Student: A methionine lies on a helix of the bacterial response regulator NarL, against a helix of an 88-residue minibinder. What does this site want from a partner?

The NarL target: MATRPGSIDELTPREMDVLRLLGQGLPNRQIAARLDINERTVKYHVSAILAKLEASNRTEAIMRAIERGLITLEG

The starting binder: SNRTERAVLLLEARQAERLSPEQRRRLVERVRRYLRRVLARSGSRSPASNEREVERFARLLERADPREFGRLVRVFVDAAAADEDDDD

This is the structural model for those sequences.
Amino acid sequence: MATRPGSIDELTPREMDVLRLLGQGLPNRQIAARLDINERTVKYHVSAILAKLEASNRTEAIMRAIERGLITLEG
Amino acid sequence: SNRTERAVLLLEARQAERLSPEQRRRLVERVRRYLRRVLARSGSRSPASNEREVERFARLLERADPREFGRLVRVFVDAAAADEDDDD
């Protein structure tokens, strides 16, 4: 099976937590503080998110996530 | 500097509901210039790829209602700054 319906479920729950904070525009150090993990672990999660969303940077990843309905904007 | 321009853009984004359509169009153009500069500094992608990303963002802004417009500007300006800060 080369493909799966709803492939966005490839993001882990922790990656979704990180993605939501990326969508708030937070830098890695602030994401790390919010999740009570070290910044290197955040960088690892960000890299995985970029790969799964086929994005080159966090700005592109956020745009793709919004376009796909994975996150919503906070007011 | 990028920090100064970021601060100005964020201030205007907070007032986006009060901006006229013409003022919002001008803000979009300033955001495009800001994103081009910040993405170019990262150096990890081609100029053509950066331009496509900026154009996608501009299209989202053009279709957004006034409240969503301000949130989009804030989120993307902050995300671009975070990309610059978080590079190794």
């Amino acid at each position: 099976m080369a493909t799966r319906p709803g492939s966005i479920d490839e993001l882990t729950p922790r990656e979704m937590d990180v993605l939501r904070l990326l969508g708030q525009g937070l830098p890695n150090r602030q994401i790390a503080a919010r999740l009570d993990i070290n910044e290197r672990t955040v960088k690892y999660h960000v890299s995985a998110i970029l790969a799964k969303l086929e994005a080159s940077n966090r700005t592109e990843a956020i745009m793709r996530a919004i376009e796909r309905g994975l996150i919503t904007l906070e007011g | 500097s990028n920090r100064t321009e970021r601060a100005v853009l964020l201030l205007e984004a907070r007032q986006a509901e009060r901006l006229s359509p013409e003022q919002r169009r001008r803000l979009v153009e300033r955001v495009r210039r800001y994103l081009r500069r910040v993405l170019a500094r990262s150096g990890s992608r081609s100029p053509a790829s950066n331009e496509r990303e900026v154009e996608r963002f501009a299209r989202l802004l053009e279709r957004a209602d006034p409240r969503e417009f301000g949130r989009l500007v804030r989120v993307f300006v902050d995300a671009a700054a975070a990309d610059e800060d978080d590079d190794d």

Tutor: That is the target's M63, with acidic E60 and basic R58 nearby. The complexes we discuss are modelled, and every binding outcome is a prediction drawn from them, not a measurement.

Student: Take binder mutations R to L at position 74 and A to L at position 80. This variant and the start bind about equally: true or false?

Tutor: False; it is predicted to bind worse, with no reliable pose. In the start, R74 only grazes the target, while A80 makes a backbone hydrogen bond to target T59. Leucine may crowd that close approach, but either mutation could be responsible. The start remains the current lead.

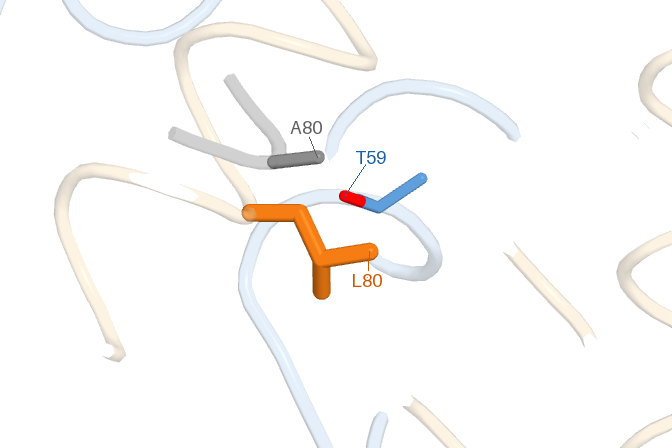
A to L at position 80 beside target T59, with the old side chain gray, the new one orange and target residues blue. The close-ups each come from a single predicted structure, whose polar contacts are dashed; the discussion ignores those that don't recur across predictions.

Student: Sort F to Y at position 76 with A to R at position 79: stronger binder, weaker, or no change?

Tutor: Weaker in the prediction, again without a dependable pose, so both are dropped. Binder F76 rests on target T59, I62 and M63, and A79 on T59. A hydroxyl may suit that greasy patch poorly, and arginine adds bulk and positive charge near target R58.

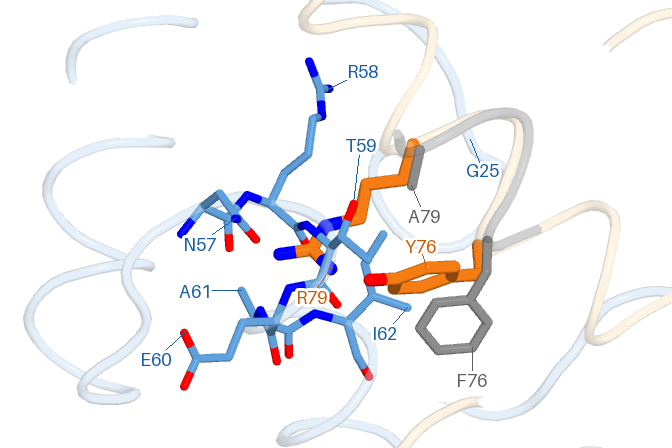
F to Y at position 76 and A to R at position 79, laid onto the earlier pose, near target R58, T59 and I62.

Student: Say we make E to T at position 53 and L to F at position 72. Gain, loss, or no real change?

Tutor: A predicted gain, giving a new lead. Binder E53 hydrogen bonds to the backbone of target E60 but puts two negative charges together. Threonine barely reaches it, plausibly relieving repulsion. Binder F72 lies against target L73 as leucine did, and the two effects cannot be separated.

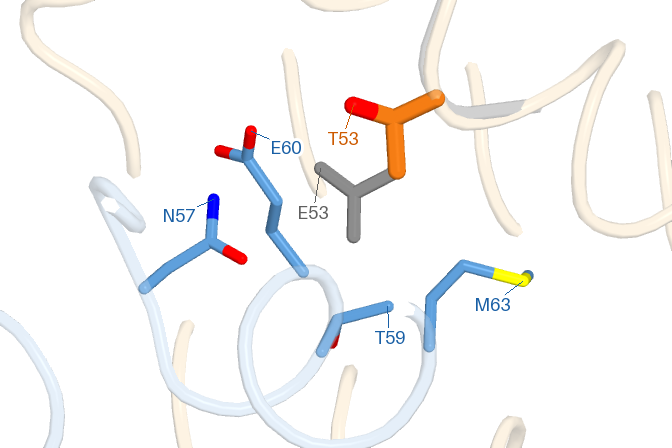
E to T at position 53, near target T59, E60 and M63.

Student: Is F to V at position 57 deleterious?

Tutor: No, it is predicted to help, and we keep it. Both side chains touch target M63. Binder R71 regains target G75, while binder L60 loses M63 and F76 loses T59. Those contacts hardly explain the gain; perhaps a smaller side chain lets the helices settle better.

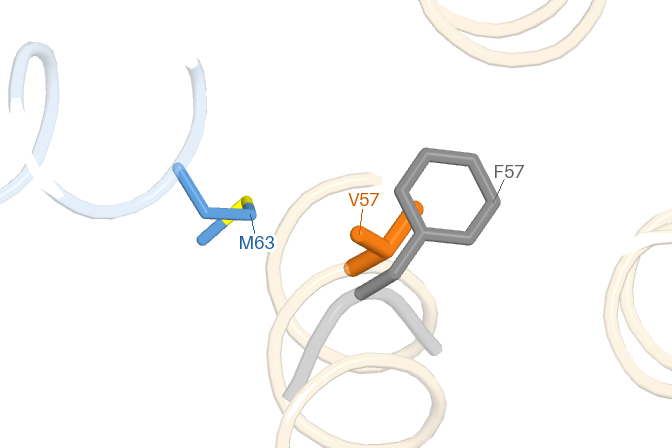
F to V at position 57, beside target M63.

Student: Is the interaction likely to be reinforced by S to R at position 49 with D to L at position 78?

Tutor: Yes, the prediction has it reinforced, and both carry forward. Binder S49 has no lasting contact, whereas arginine forms a salt bridge with target E60 and a hydrogen bond to the E54 backbone, despite target R64 nearby. Leucine replaces aspartate against target G25, which has no side-chain charge to pair with.

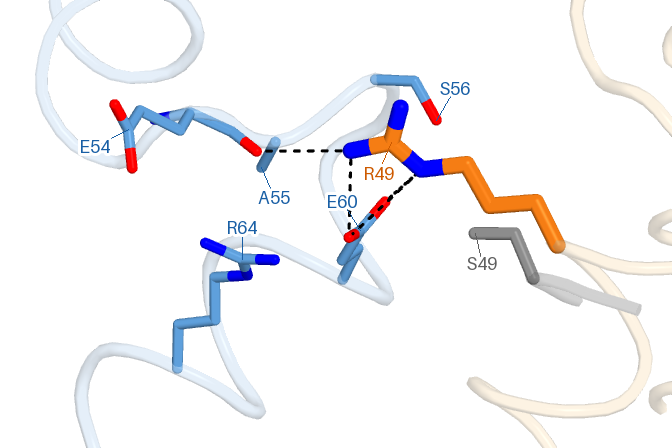
S to R at position 49, near target E54, E60 and R64.

Student: Does R to L at position 49 lose or gain affinity?

Tutor: It loses predicted affinity, so arginine stays. Leucine can form neither the salt bridge nor the hydrogen bond, and finds no steady partner. Since this mutation comes alone, it suggests those polar links matter.

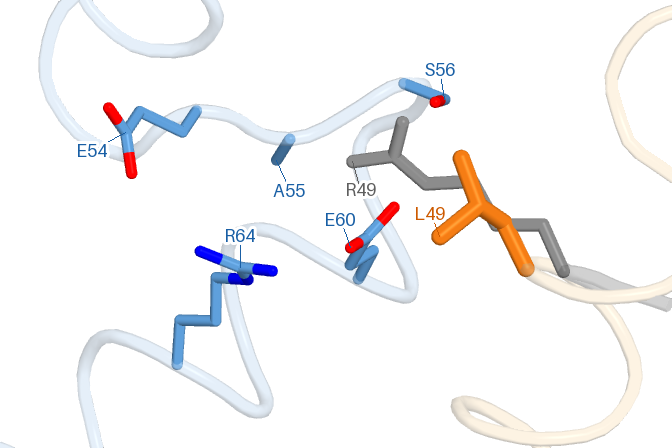
R to L at position 49, near target E54, S56 and E60.

Student: With T to I at position 53 and V to M at position 75, binding about equals the current lead's. True or false?

Tutor: True, as modelled, so the lead stands. Binder T53 by now touches target E60 and M63; isoleucine keeps only E60. Methionine trades valine's seat on target G23, Q24, I62 and L73 for I66 and I71, perhaps an even exchange of packing.

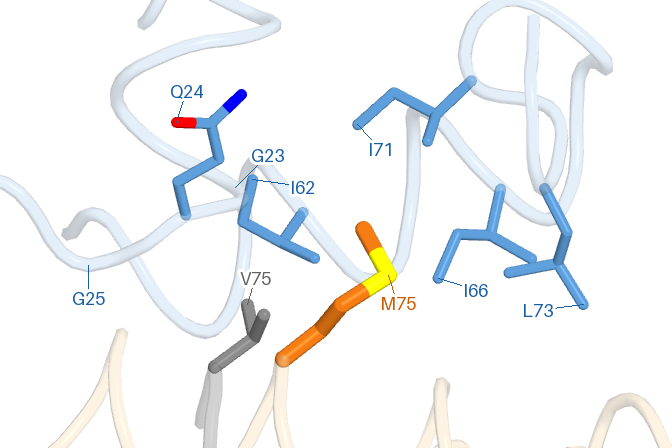
V to M at position 75, among target G23, I62, I66, I71 and L73.

Student: Which bin takes L to T at position 60 with A to D at position 79: stronger, weaker, or unchanged?

Tutor: Far weaker in the prediction, and discarded. Threonine nearly loses leucine's contact with target M63. Aspartate turns alanine's packing on target R58 into a salt bridge, but binder V75 leaves target I62, and binder A80 loses its hydrogen bond to T59. A new charge pair apparently cannot make up for a disturbed fit.

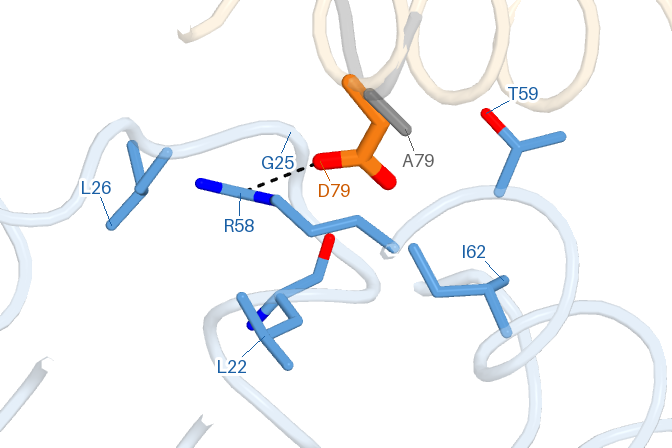
A to D at position 79, near target R58, T59 and I62.

Student: Suppose we make R to W at position 49 and R to K at position 56. Gain, loss, or neither?

Tutor: No real change is predicted, so neither is adopted. Tryptophan gives up the salt bridge and the target E54 link but hydrogen bonds to target E60, which leucine cannot. Lysine leaves target M63 and keeps the salt bridge to E67. Position 49 may need a hydrogen bond donor more than a charge.

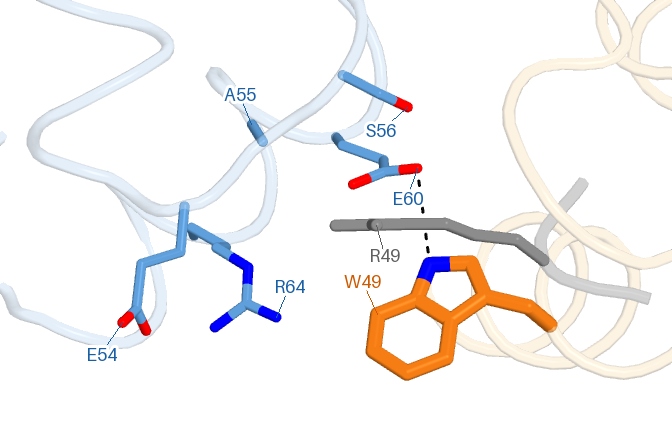
R to W at position 49, near target E54, E60 and R64.

Student: Is R to A at position 45 with A to L at position 82 harmful?

Tutor: No, the predicted gain is large, and this becomes the current lead. Leucine covers target P27 as well as R58, where alanine reaches only R58. Trimming binder R45 nearly removes its contact with target S56, while binder R49 gains a hydrogen bond to S56 and binder S44 one to N57. Wider packing and a less crowded loop could both contribute.

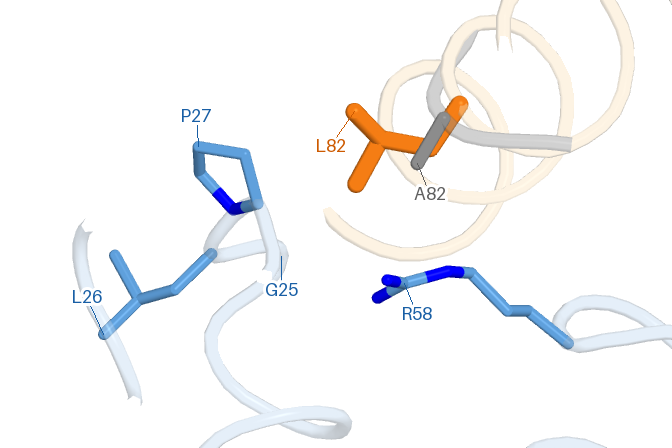
A to L at position 82, beside target P27 and R58.

Student: Would L to F at position 39 with L to E at position 78 strengthen the interaction?

Tutor: No, it is predicted to weaken, so both leucines stay. Phenylalanine touches target T59 just as leucine does. Glutamate only skims target G25, and binder F72 loses target I66. Position 78 may prefer a nonpolar side chain, though neither acid there is compared with leucine alone.

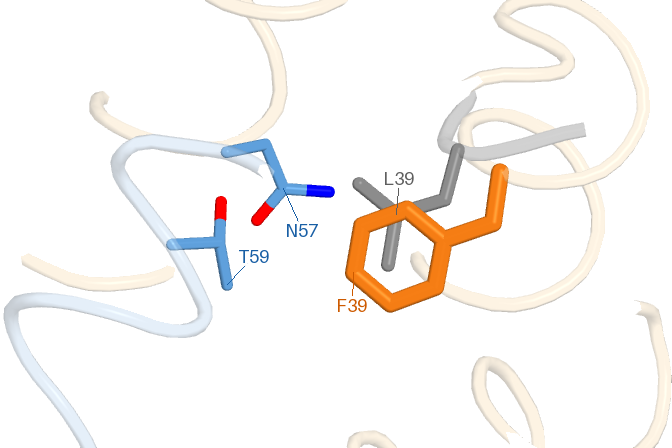
L to F at position 39, near target N57 and T59.

Student: Does D to Q at position 88 gain or lose affinity?

Tutor: Neither, by prediction, and the lead is unchanged. In this comparison, neither side chain at the binder's tip holds a steady target contact, so the charge probably matters little.

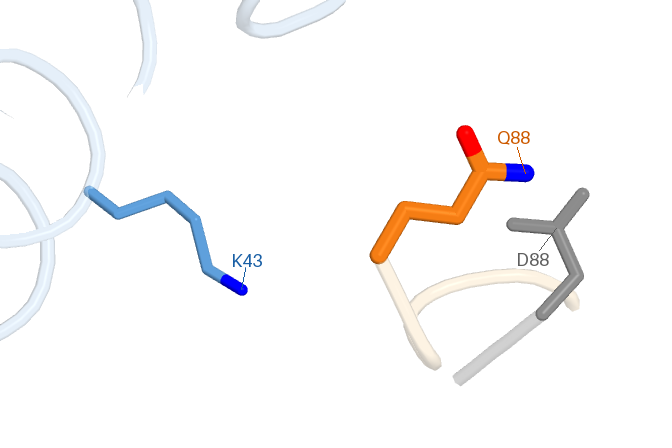
D to Q at position 88, with the old binder laid onto the new pose, near target K43.

Student: E to A at position 62 with F to L at position 72 leaves binding about equal. True or false?

Tutor: True in the prediction, so we keep the lead. Binder position 62 has no regular partner either way, and leucine meets target I66 and L73 as phenylalanine does. An aromatic ring seems optional, which hints that removing binder E53 drives the earlier gain.

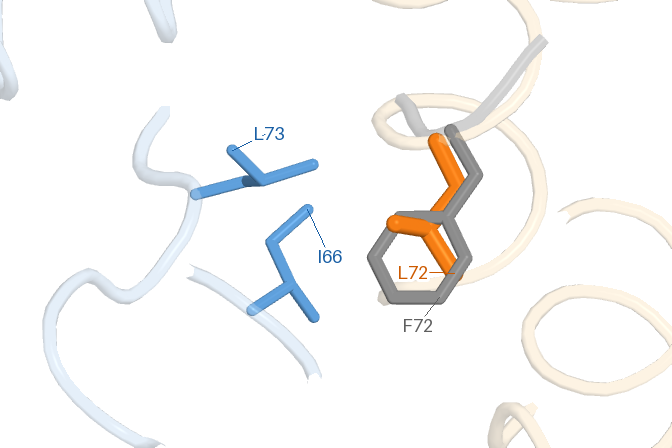
F to L at position 72, beside target I66 and L73.

Student: Sort E to A at position 68 with D to E at position 87: stronger, weaker, or no change?

Tutor: Stronger, as computed, and both enter the lead. Binder E68 has no stable contact, but alanine settles against target E74. Binder F72 and the backbone of binder D65 also engage E74, while binder R71 lets go of it. Removing an acid may allow this closer approach. Position 87 stays clear of the target.

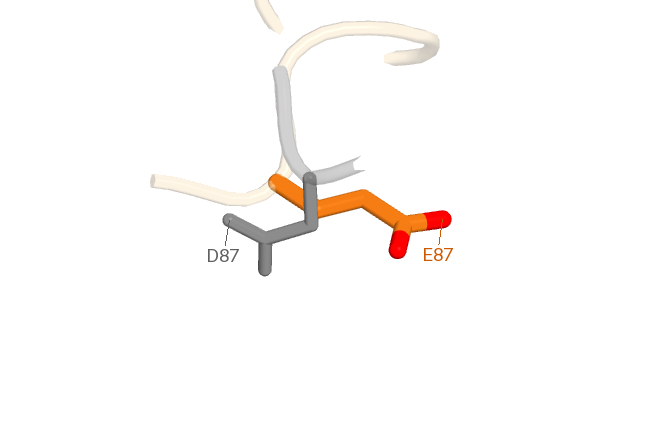
D to E at position 87, with no target residue close enough to draw.

Student: Say we introduce V to Y at position 57 and R to S at position 74. Gain or loss, if either?

Tutor: A large predicted loss, so neither is kept. Tyrosine retains target M63 and adds packing and a hydrogen bond to the backbone of T59, while serine loses arginine's faint touch on target Q24. The contacts do not explain the drop, but phenylalanine also trails valine, so a ring at 57 may be too bulky.

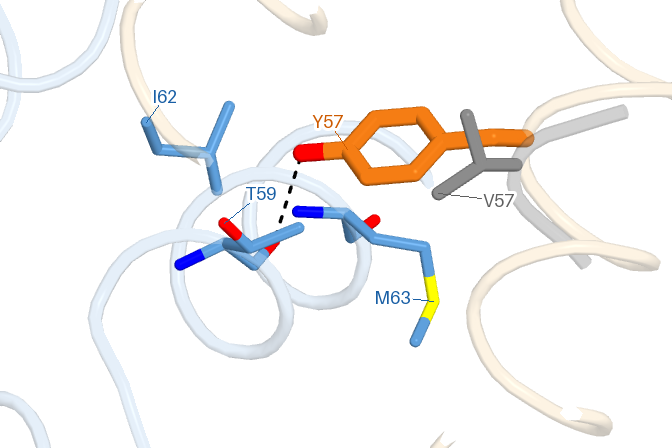
V to Y at position 57, near target T59, I62 and M63.

Student: Is S to Y at position 44 with F to R at position 72 deleterious?

Tutor: Yes, in the prediction, and the lead holds. Tyrosine still touches target N57 but loses serine's hydrogen bond. Arginine keeps target L73 and gives up I66 and E74, and binder D65 loses its hydrogen bond to E74. A charge probably suits this hydrophobic patch poorly, though either mutation may cost.

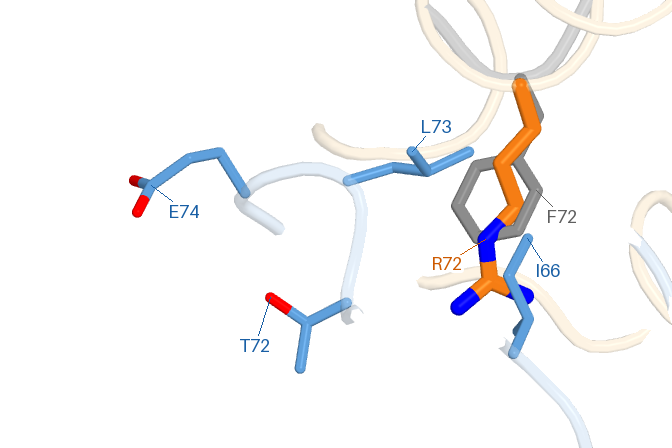
F to R at position 72, near target I66, L73 and E74.

Student: Is binding reinforced by R to K at position 49 with D to M at position 88?

Tutor: No, it is expected to stay much the same, so neither is adopted. Lysine preserves the salt bridge to target E60 and the hydrogen bonds to E54 and S56. In the current lead, binder D88 hydrogen bonds to target N28; methionine rests on target L50 instead.

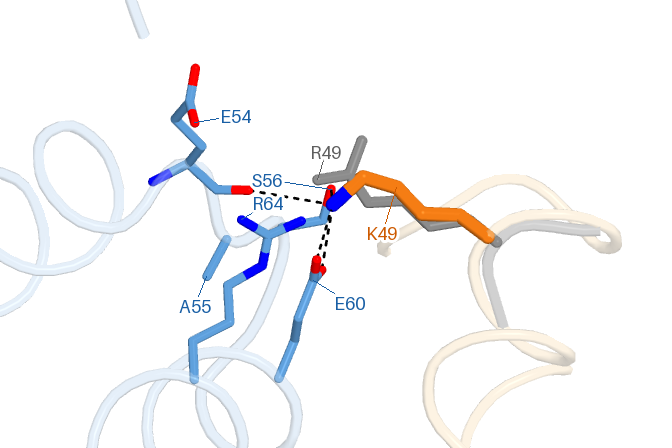
R to K at position 49, near target E54, S56 and E60.

Student: Which design comes out best overall?

Tutor: The variant that adds A68 and E87 to the earlier gains, giving it A45, R49, T53, V57, F72, L78 and L82 as well. It is predicted to bind far better than the start, with a confidently modelled interface.

The final binder: SNRTERAVLLLEARQAERLSPEQRRRLVERVRRYLRRVLARSGSASPARNERTVERVARLLERADPRAFGRFVRVFVLAAALDEDDED

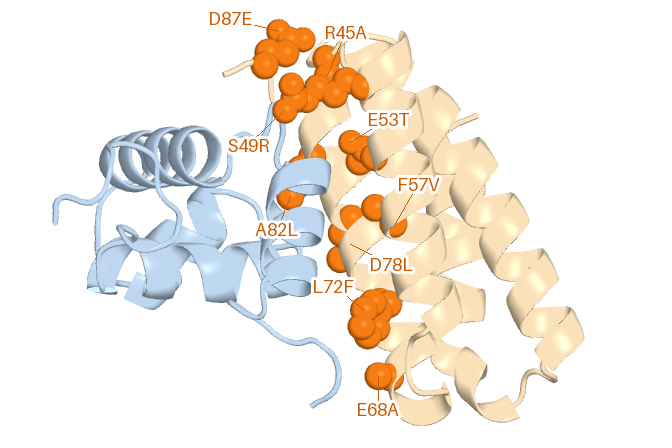
The final complex, with the target pale blue, the binder pale orange and side chains that differ from the start as orange spheres.

Student: So what does this target want?

Tutor: The predictions favor nonpolar cover for target I62, M63, I66 and L73, supplied by binder V57, L60, V75, F76 and either phenylalanine or leucine at 72. Leucines at binder 78 and 82 extend that cover to target G25, P27 and R58.

Around it, they favor a donor at binder 49 for target E60, such as arginine, lysine or perhaps tryptophan, and a basic residue at 56 for target E67. Binder S44 hydrogen bonds to target N57, and binder D83, which no variant changes, to R58 and T59.

They lean toward small residues at binder 45, 68, 79 and 80, and away from acids at 53, 68 and 78, rings at 57 and arginine at 72. Most of these preferences are inferred from paired mutations; valine over phenylalanine at 57 and arginine over leucine at 49 have the most direct support.